# Point mutations in a minibinder against a Flavobacteriales ABC transporter ATPase

The target is an ABC transporter ATPase from Flavobacteriales.

Target sequence: MVIEFDKISSHSPIWVFQSNKILDSLLVTKIEVDIINFLNNWTSHNLEIKSSYKILHGLFLIISVESNFSNPSGCSIDKLINFIKKINQLYDIDFLNRLNISYRDGNMVKLVDIAGFKKLILEGTITSDTIIFNNTLNIKAELNENWEIKASKSWCKKYFYGKQN

Starting binder sequence: SPDEREAERLIAAFRRAHAAEDYVEARRFLIRLMRLGKKMEKDAKASGSGRAKRAARRLFALIQELRPQLFKKIDEAEARQ

Co-folded model of the target and the binder:
């Protein structure tokens, strides 16, 4: 059963999926309808899962499950991943993409591959203070504190300290 | 029931938004209908009421008709761009 995202408890598990490209609002509209259909029928051990989602910046699909005393089963997580694969195929996108870095340029969120990221550093467009998105969050509360972080405090920090390379 | 009246209100809101080609609002109302349908289904199961089960089934049947109407309008709008 789908509930409001704000009503999911702060300690609830979260998954952040990043698309390989920025999605327009019409495509996002269709994807959201499909997400609701999946979440309405999503179960763990034949029990309904209380869940919610967000799509942000036309780029991130965020799923959270209302905390109980245990995480969703591995089988239930496989159902989520299989649903994401179906969405990828249906709309010719890739929410399981791990090859791109998302970053803020003013109020805009932009997407670049690693080679492009390095080029933007050399050009001064991306600095150690540039905000990137850390999609490896584990609980919902981390969206507010640990999702948008300085590149120098993230897994990207190595691209600023390897100055001769 | 209050949920059936809310469903009727949301259907009317969807139809107005759909006719106006306001796809964001039409999506919003369709999603609310889908969530309400799930709530009605759960409540009907808990009560064992045959009337409540029929009301939930009618709403889901209508949702199955509204979804392709929305998607068709979106596809037509994308083709014009």
């Amino acid at each position: 059963m789908v509930i409001e995202f704000d009503k999911i408890s702060s300690h609830s598990p979260i998954w952040v999926f990043q698309s390989n490209k920025i999605l327009d609002s019409l495509l996002v509209t269709k994807i959201e309808v499909d997400i609701i259909n999946f979440l309405n029928n999503w179960t763990s051990h034949n029990l309904e899962i209380k869940s919610s989602y967000k799509i942000l910046h036309g780029l991130f699909l965020i799923i959270s499950v209302e905390s109980n005393f245990s995480n969703p089963s591995g089988c239930s997580i496989d159902k989520l991943i299989n649903f994401i694969k179906k969405i990828n195929q249906l709309y010719d996108i890739d929410f399981l993409n791990r090859l791109n870095i998302s970053y803020r340029d003013g109020n805009m969120v932009k997407l670049v591959d690693i080679a492009g990221f390095k080029k933007l550093i050399l050009e001064g467009t991306i600095t150690s203070d540039t905000i990137i998105f850390n999609n490896t969050l584990n609980i919902k509360a981390e969206l507010n504190e640990n999702w948008e972080i300085k590149a120098s405090k993230s897994w990207c920090k190595k691209y600023f300290y390897g100055k001769q390379n | 029931s209050p949920d059936e009246r809310e469903a009727e209100r949301l259907i009317a809101a969807f139809r107005r938004a759909h006719a106006a080609e306001d796809y964001v609002e039409a999506r919003r109302f369709l999603i609310r209908l889908m969530r309400l349908g799930k709530k009605m289904e759960k409540d009907a199961k808990a009560s064992g009421s045959g009337r409540a089960k029929r009301a939930a089934r009618r709403l889901f049947a209508l949702i199955q008709e509204l979804r392709p109407q929305l998607f068709k309008k979106i596809d037509e709008a994308e083709a014009r761009q």

Nothing here has been measured in an experiment: all structures and effects on binding are computed predictions.

Design 1. Mutating binder Glu78 to Leu is predicted to impair binding severely. Glu78, in helix 3, rests against target Leu26 near the like-charged Asp24. Leucine would seem to remove a repulsion, yet the variant cannot be placed reliably on the target. The contacts do not explain this, and the starting design stays.

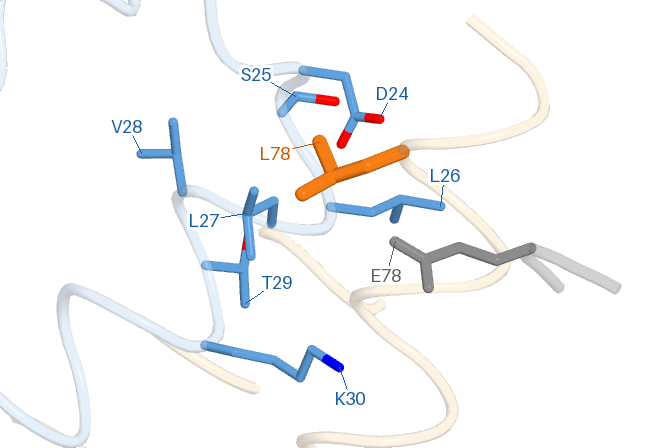
Glu78 to Leu overlaid on the earlier pose, with the old side chain gray, the new one orange and target residues, including Asp24, Leu26 and Lys30, blue. Here and below, any dashes link polar atoms that lie close in one sampled model; the discussion ignores those that don't recur across predictions.

Design 2. With binder Arg35 to Ala and Ile74 to Met, the modelled interface deteriorates sharply. Arg35, in helix 2, forms a salt bridge with target Glu4, while Ile74, in helix 3, touches target Leu26, Thr29 and Lys30. No dependable complex emerges, and either mutation could be responsible.

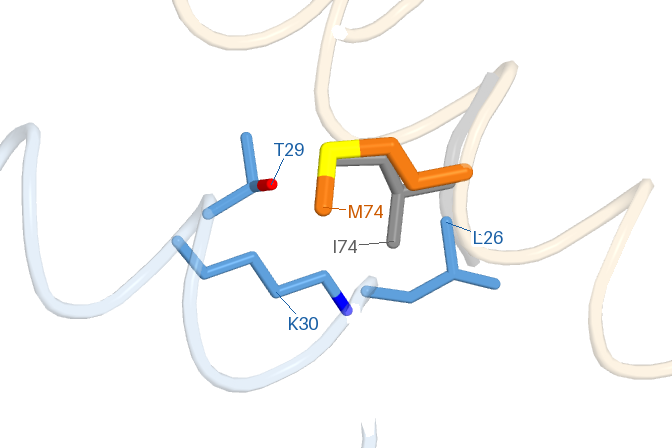
Ile74 to Met beside target Leu26, Thr29 and Lys30.

Design 3. The binder carrying Ile31 to Gln and Lys42 to His, both in helix 2, is predicted to bind far worse. Ile31 lies against target Glu32 and Ile36, and Lys42 pairs with target Glu48. The binding mode becomes uncertain, perhaps through loss of nonpolar contact, positive charge or both.

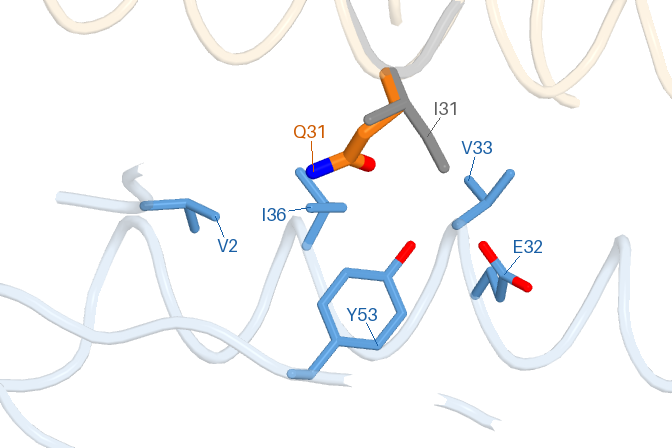
Ile31 to Gln on the earlier pose, near target Glu32, Val33 and Ile36.

Design 4. For binder Lys38 to Thr, the predicted effect is strongly negative. Lys38 reaches from helix 2 to target Met1 and Asn40, hydrogen bonding to the latter's backbone. Threonine is probably too short to do this and is less suited to a helix. The variant has no settled placement.

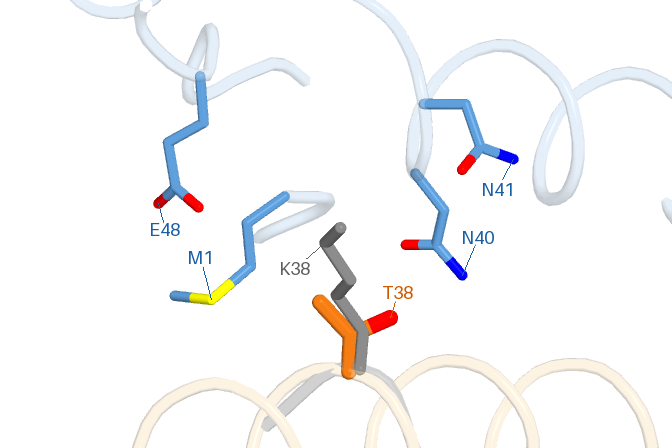
Lys38 to Thr on the earlier pose, near target Met1 and Asn40.

Design 5. Together, binder Met34 to Gln and Lys42 to Arg are predicted to impair binding greatly. Met34, in helix 2, sits among target Val33, Ile36 and Asn37, with a backbone hydrogen bond to target Asn40. Glutamine makes this position polar, while arginine keeps the charge facing target Glu48. No trustworthy pose results, and this design alone cannot separate the two mutations.

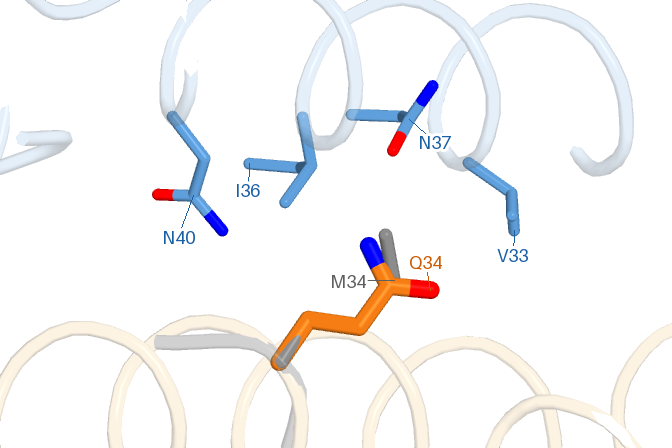
Met34 to Gln on the earlier pose, with target Val33, Ile36, Asn37 and Asn40.

Design 6. Binder Ile31 to Thr makes the modelled interface deteriorate badly. Threonine keeps isoleucine's branching but is smaller and polar, so it likely covers target Ile36 and the carbon chain of Glu32 poorly. Its own contacts cannot be established, and the start remains the best design so far.

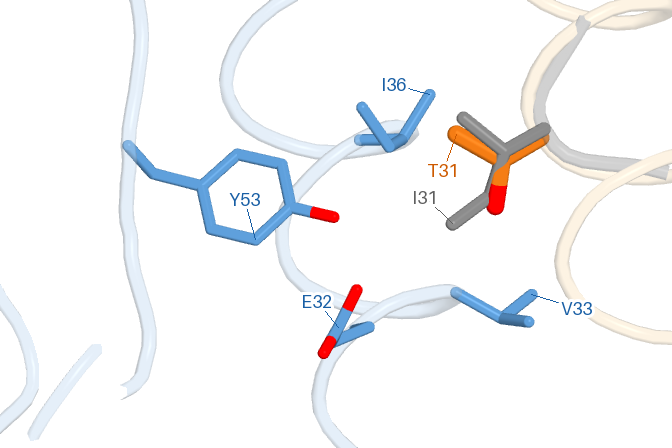
Ile31 to Thr on the earlier pose, facing target Glu32 and Ile36.

Design 7. With Lys42 to Arg alone, the binder is predicted to bind better. Arginine keeps the salt bridge to target Glu48 and also lies against that residue and target Met1, which binder Lys38 no longer touches. Its longer reach and broad charged tip may account for the gain. This points to Met34 to Gln as the damaging mutation in design 5. Arg42 is carried forward.

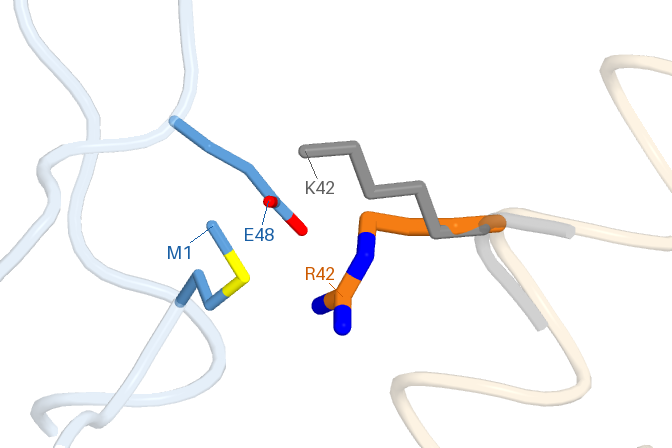
Lys42 to Arg with target Met1 and Glu48.

Design 8. The predicted effect of binder Arg67 to Leu with Ala77 to Gly, both in helix 3, is strongly negative. Arg67 touches target Val33 and forms a salt bridge with target Asp34. The variant adopts a different pose, where Leu67 meets target Thr29, Glu32 and Val33, and Gly77 lacks alanine's faint contact with target Leu26. The lost charge pair or a more flexible helix could be the cause.

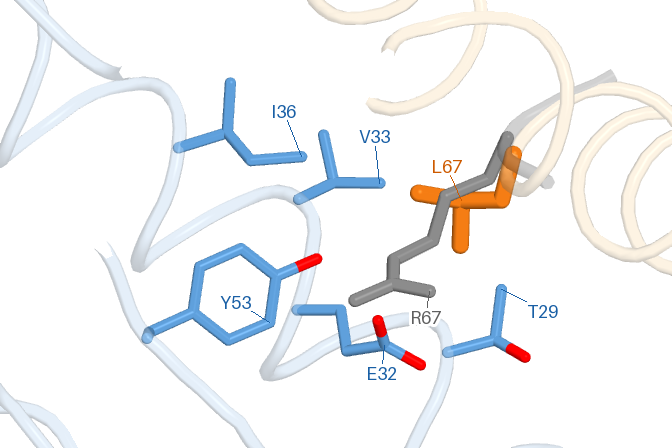
Arg67 to Leu near target Thr29, Glu32 and Val33, with the old binder overlaid on the new pose.

Design 9. A binder with Tyr23 to Phe and Phe71 to Arg is predicted to bind much worse. Tyr23, in helix 2, touches target Leu26, and Phe71, in helix 3, covers target Lys30, Val33 and Asp34. The complex is no longer well defined. Replacing a ring with a positive charge beside target Lys30 is a plausible cause, though neither mutation is tested alone.

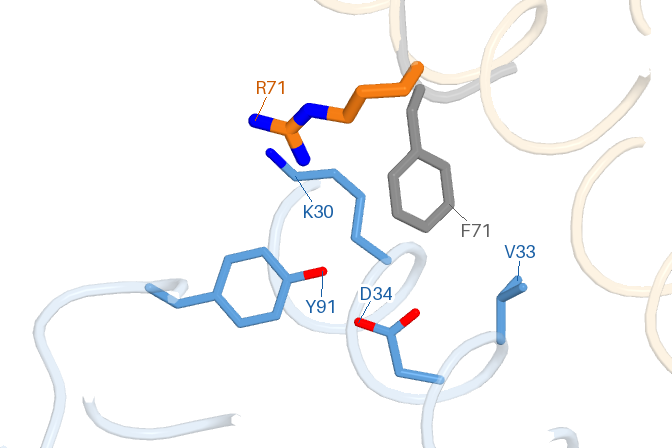
Phe71 to Arg on the earlier pose, near target Lys30, Val33 and Asp34.

Design 10. The modelled interface deteriorates greatly with binder Arg67 to Tyr. Tyrosine might still cover target Val33, but it cannot form a salt bridge with target Asp34, and no reliable arrangement is found. Together with design 8, this suggests that the positive charge matters here.

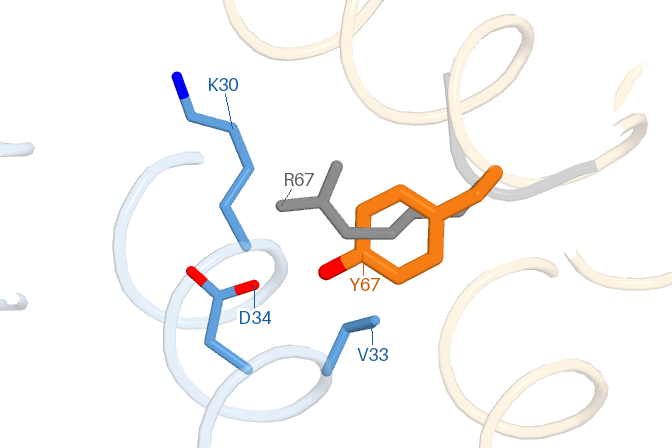
Arg67 to Tyr on the earlier pose, beside target Val33 and Asp34.

Design 11. Binder Arg35 to Asn and Arg42 to Pro are jointly predicted to impair binding. Asn35 trades the salt bridge to target Glu4 for a hydrogen bond to target Asn40, which loses its bond to the backbone of binder Met34. Pro42 gives up target Met1 and Glu48 and may distort the helix. Design 7 remains the best design so far.

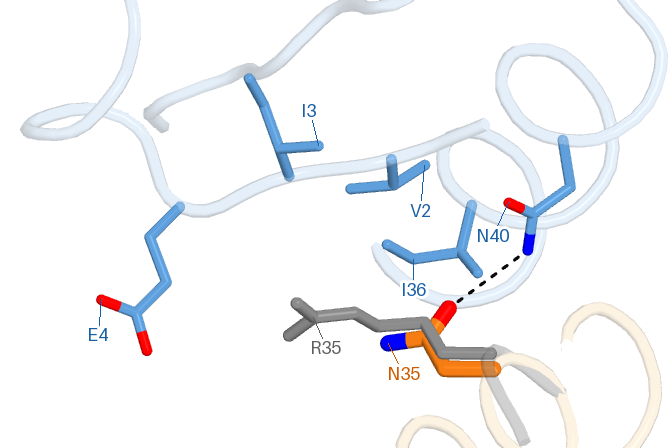
Arg35 to Asn with target Glu4, Ile36 and Asn40.

Design 12. Binder Arg27 to Tyr with Phe71 to Gln leaves predicted binding about the same. Arg27, in helix 2, touches target Thr29 and pairs with target Glu32, whereas Tyr27, in a shifted pose, spreads over target Leu26, Thr29, Lys30 and Val33. Gln71 replaces ring contacts with a hydrogen bond to target Lys30. Binder Val24 and Ile31 gain contacts while Tyr23, Met34 and Arg42 lose some, so the changes may cancel. Neither mutation is kept.

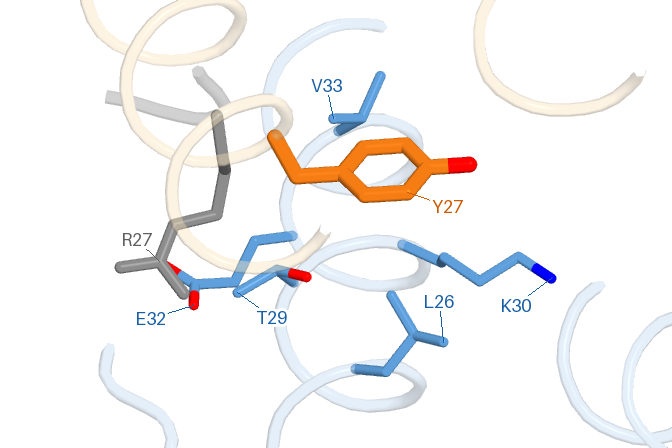
Arg27 to Tyr among target Leu26, Thr29, Lys30, Glu32 and Val33.

Design 13. Changing binder Leu30 to Met has a large negative predicted effect. Leu30, in helix 2, meets target Val33, as do binder Met34, Arg67 and Phe71. Methionine is also hydrophobic, yet the binder's position becomes uncertain, suggesting that this crowded spot depends on leucine's compact, branched shape.

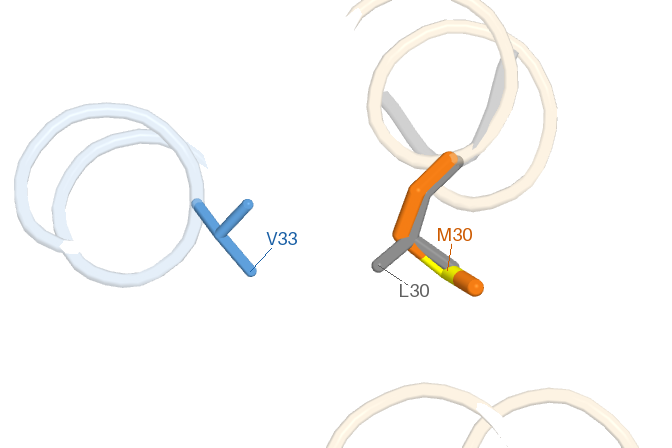
Leu30 to Met on the earlier pose, opposite target Val33.

Design 14. Binder Arg27 to Lys is predicted to improve binding. Like arginine, lysine lies against target Thr29 and Glu32 and forms a salt bridge with the latter, so the contacts do not explain the gain. The best design so far now carries Lys27 and Arg42.

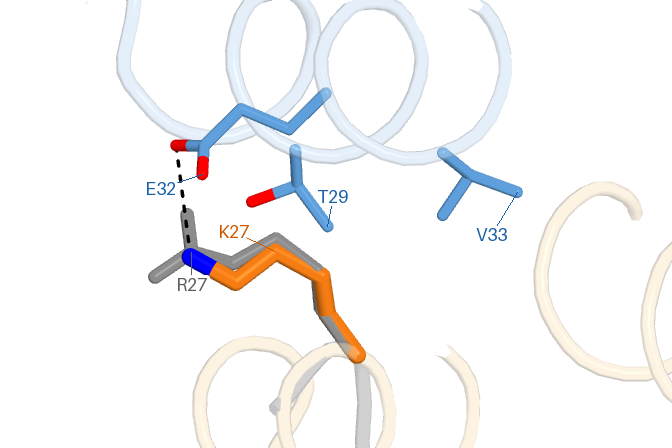
Arg27 to Lys beside target Thr29, Glu32 and Val33.

Design 15. With binder Tyr23 to Leu and Arg35 to Leu, the modelled interface improves. Leu23 only grazes target Leu26 and Thr29, where tyrosine rested against the former. Leu35 gives up the salt bridge to target Glu4 and a hydrogen bond to the backbone of target Val2, settling instead against target Val2 and Ile36. This hydrophobic contact may outweigh the polar losses, although the credit cannot be divided. Both mutations are kept.

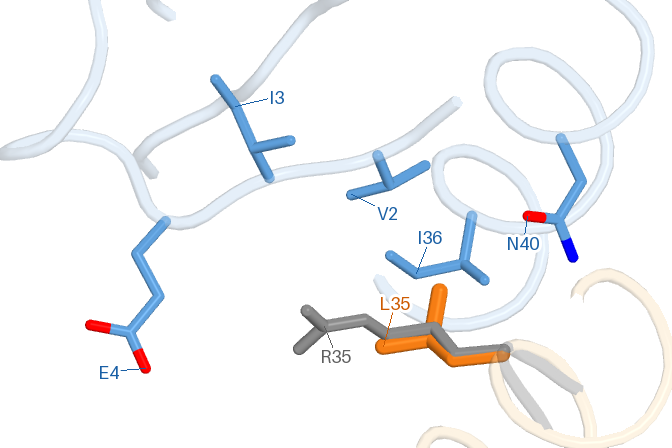
Arg35 to Leu with target Val2, Glu4 and Ile36.

Design 16. After Ile31 to Tyr and Met34 to Thr, the binder is predicted to bind far worse. Both original residues touch target Ile36, and Met34 also spans target Val33 and Asn37. Tyrosine may be too bulky or threonine too short, but there is no credible pose to decide between them.

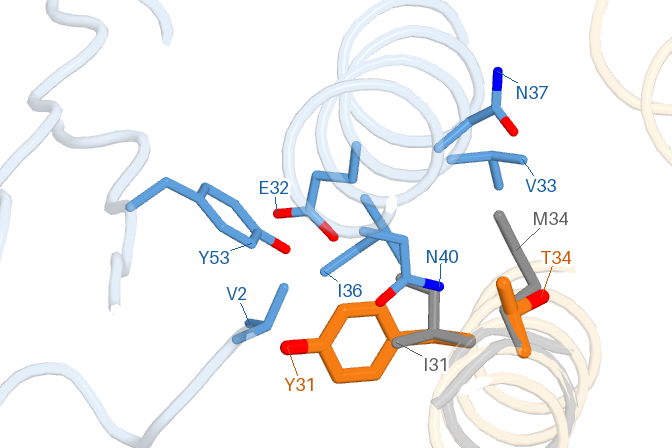
Met34 to Thr and Ile31 to Tyr on the earlier pose, near target Glu32, Val33, Ile36 and Asn37.

Design 17. Binder Ile74 to Tyr is predicted to impair binding heavily. Isoleucine fits among target Leu26, Thr29 and Lys30, where a large ring may lack room. The variant finds no convincing placement and is set aside.

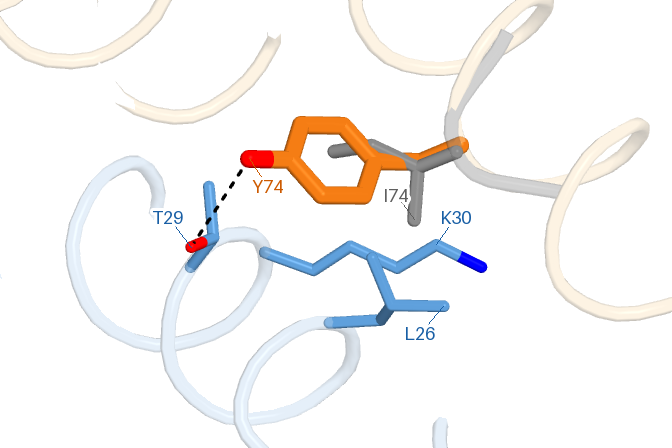
Ile74 to Tyr beside target Leu26, Thr29 and Lys30.

The best design overall is design 15, which carries Tyr23 to Leu, Arg27 to Lys, Arg35 to Leu and Lys42 to Arg. Its modelled interface is well defined, and it is predicted to bind far better than the start.

Final binder sequence: SPDEREAERLIAAFRRAHAAEDLVEAKRFLIRLMLLGKKMERDAKASGSGRAKRAARRLFALIQELRPQLFKKIDEAEARQ

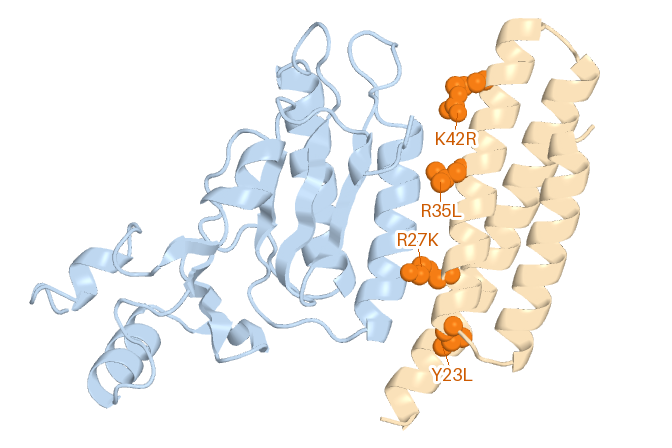
The whole final complex, with the target pale blue, the binder pale orange and side chains that differ from the start as orange spheres.

Against this target, the predictions favor a closely fitted hydrophobic core. Binder Leu30, Ile31 and Met34 cover the patch around target Val33 and Ile36, with Leu35 extending it to target Val2. Binder Phe71 and Ile74 continue the surface toward target Lys30 and Leu26.

Around that core, they favor long, positively charged binder side chains: Lys27 for target Glu32, Arg42 for target Glu48, Arg67 for target Asp34 and Lys38 for the backbone of target Asn40. The binder's acidic Asp75 and Glu78 pair with target Lys30.

The changes to avoid, by these predictions, are polar residues at binder positions 31 and 34, reshaped side chains at 30 and 74, and loss of the charged residues at 38, 67 and 78. Binder positions 23, 27 and 35 appear more adaptable, as does 71 when glutamine there is accompanied by Tyr27.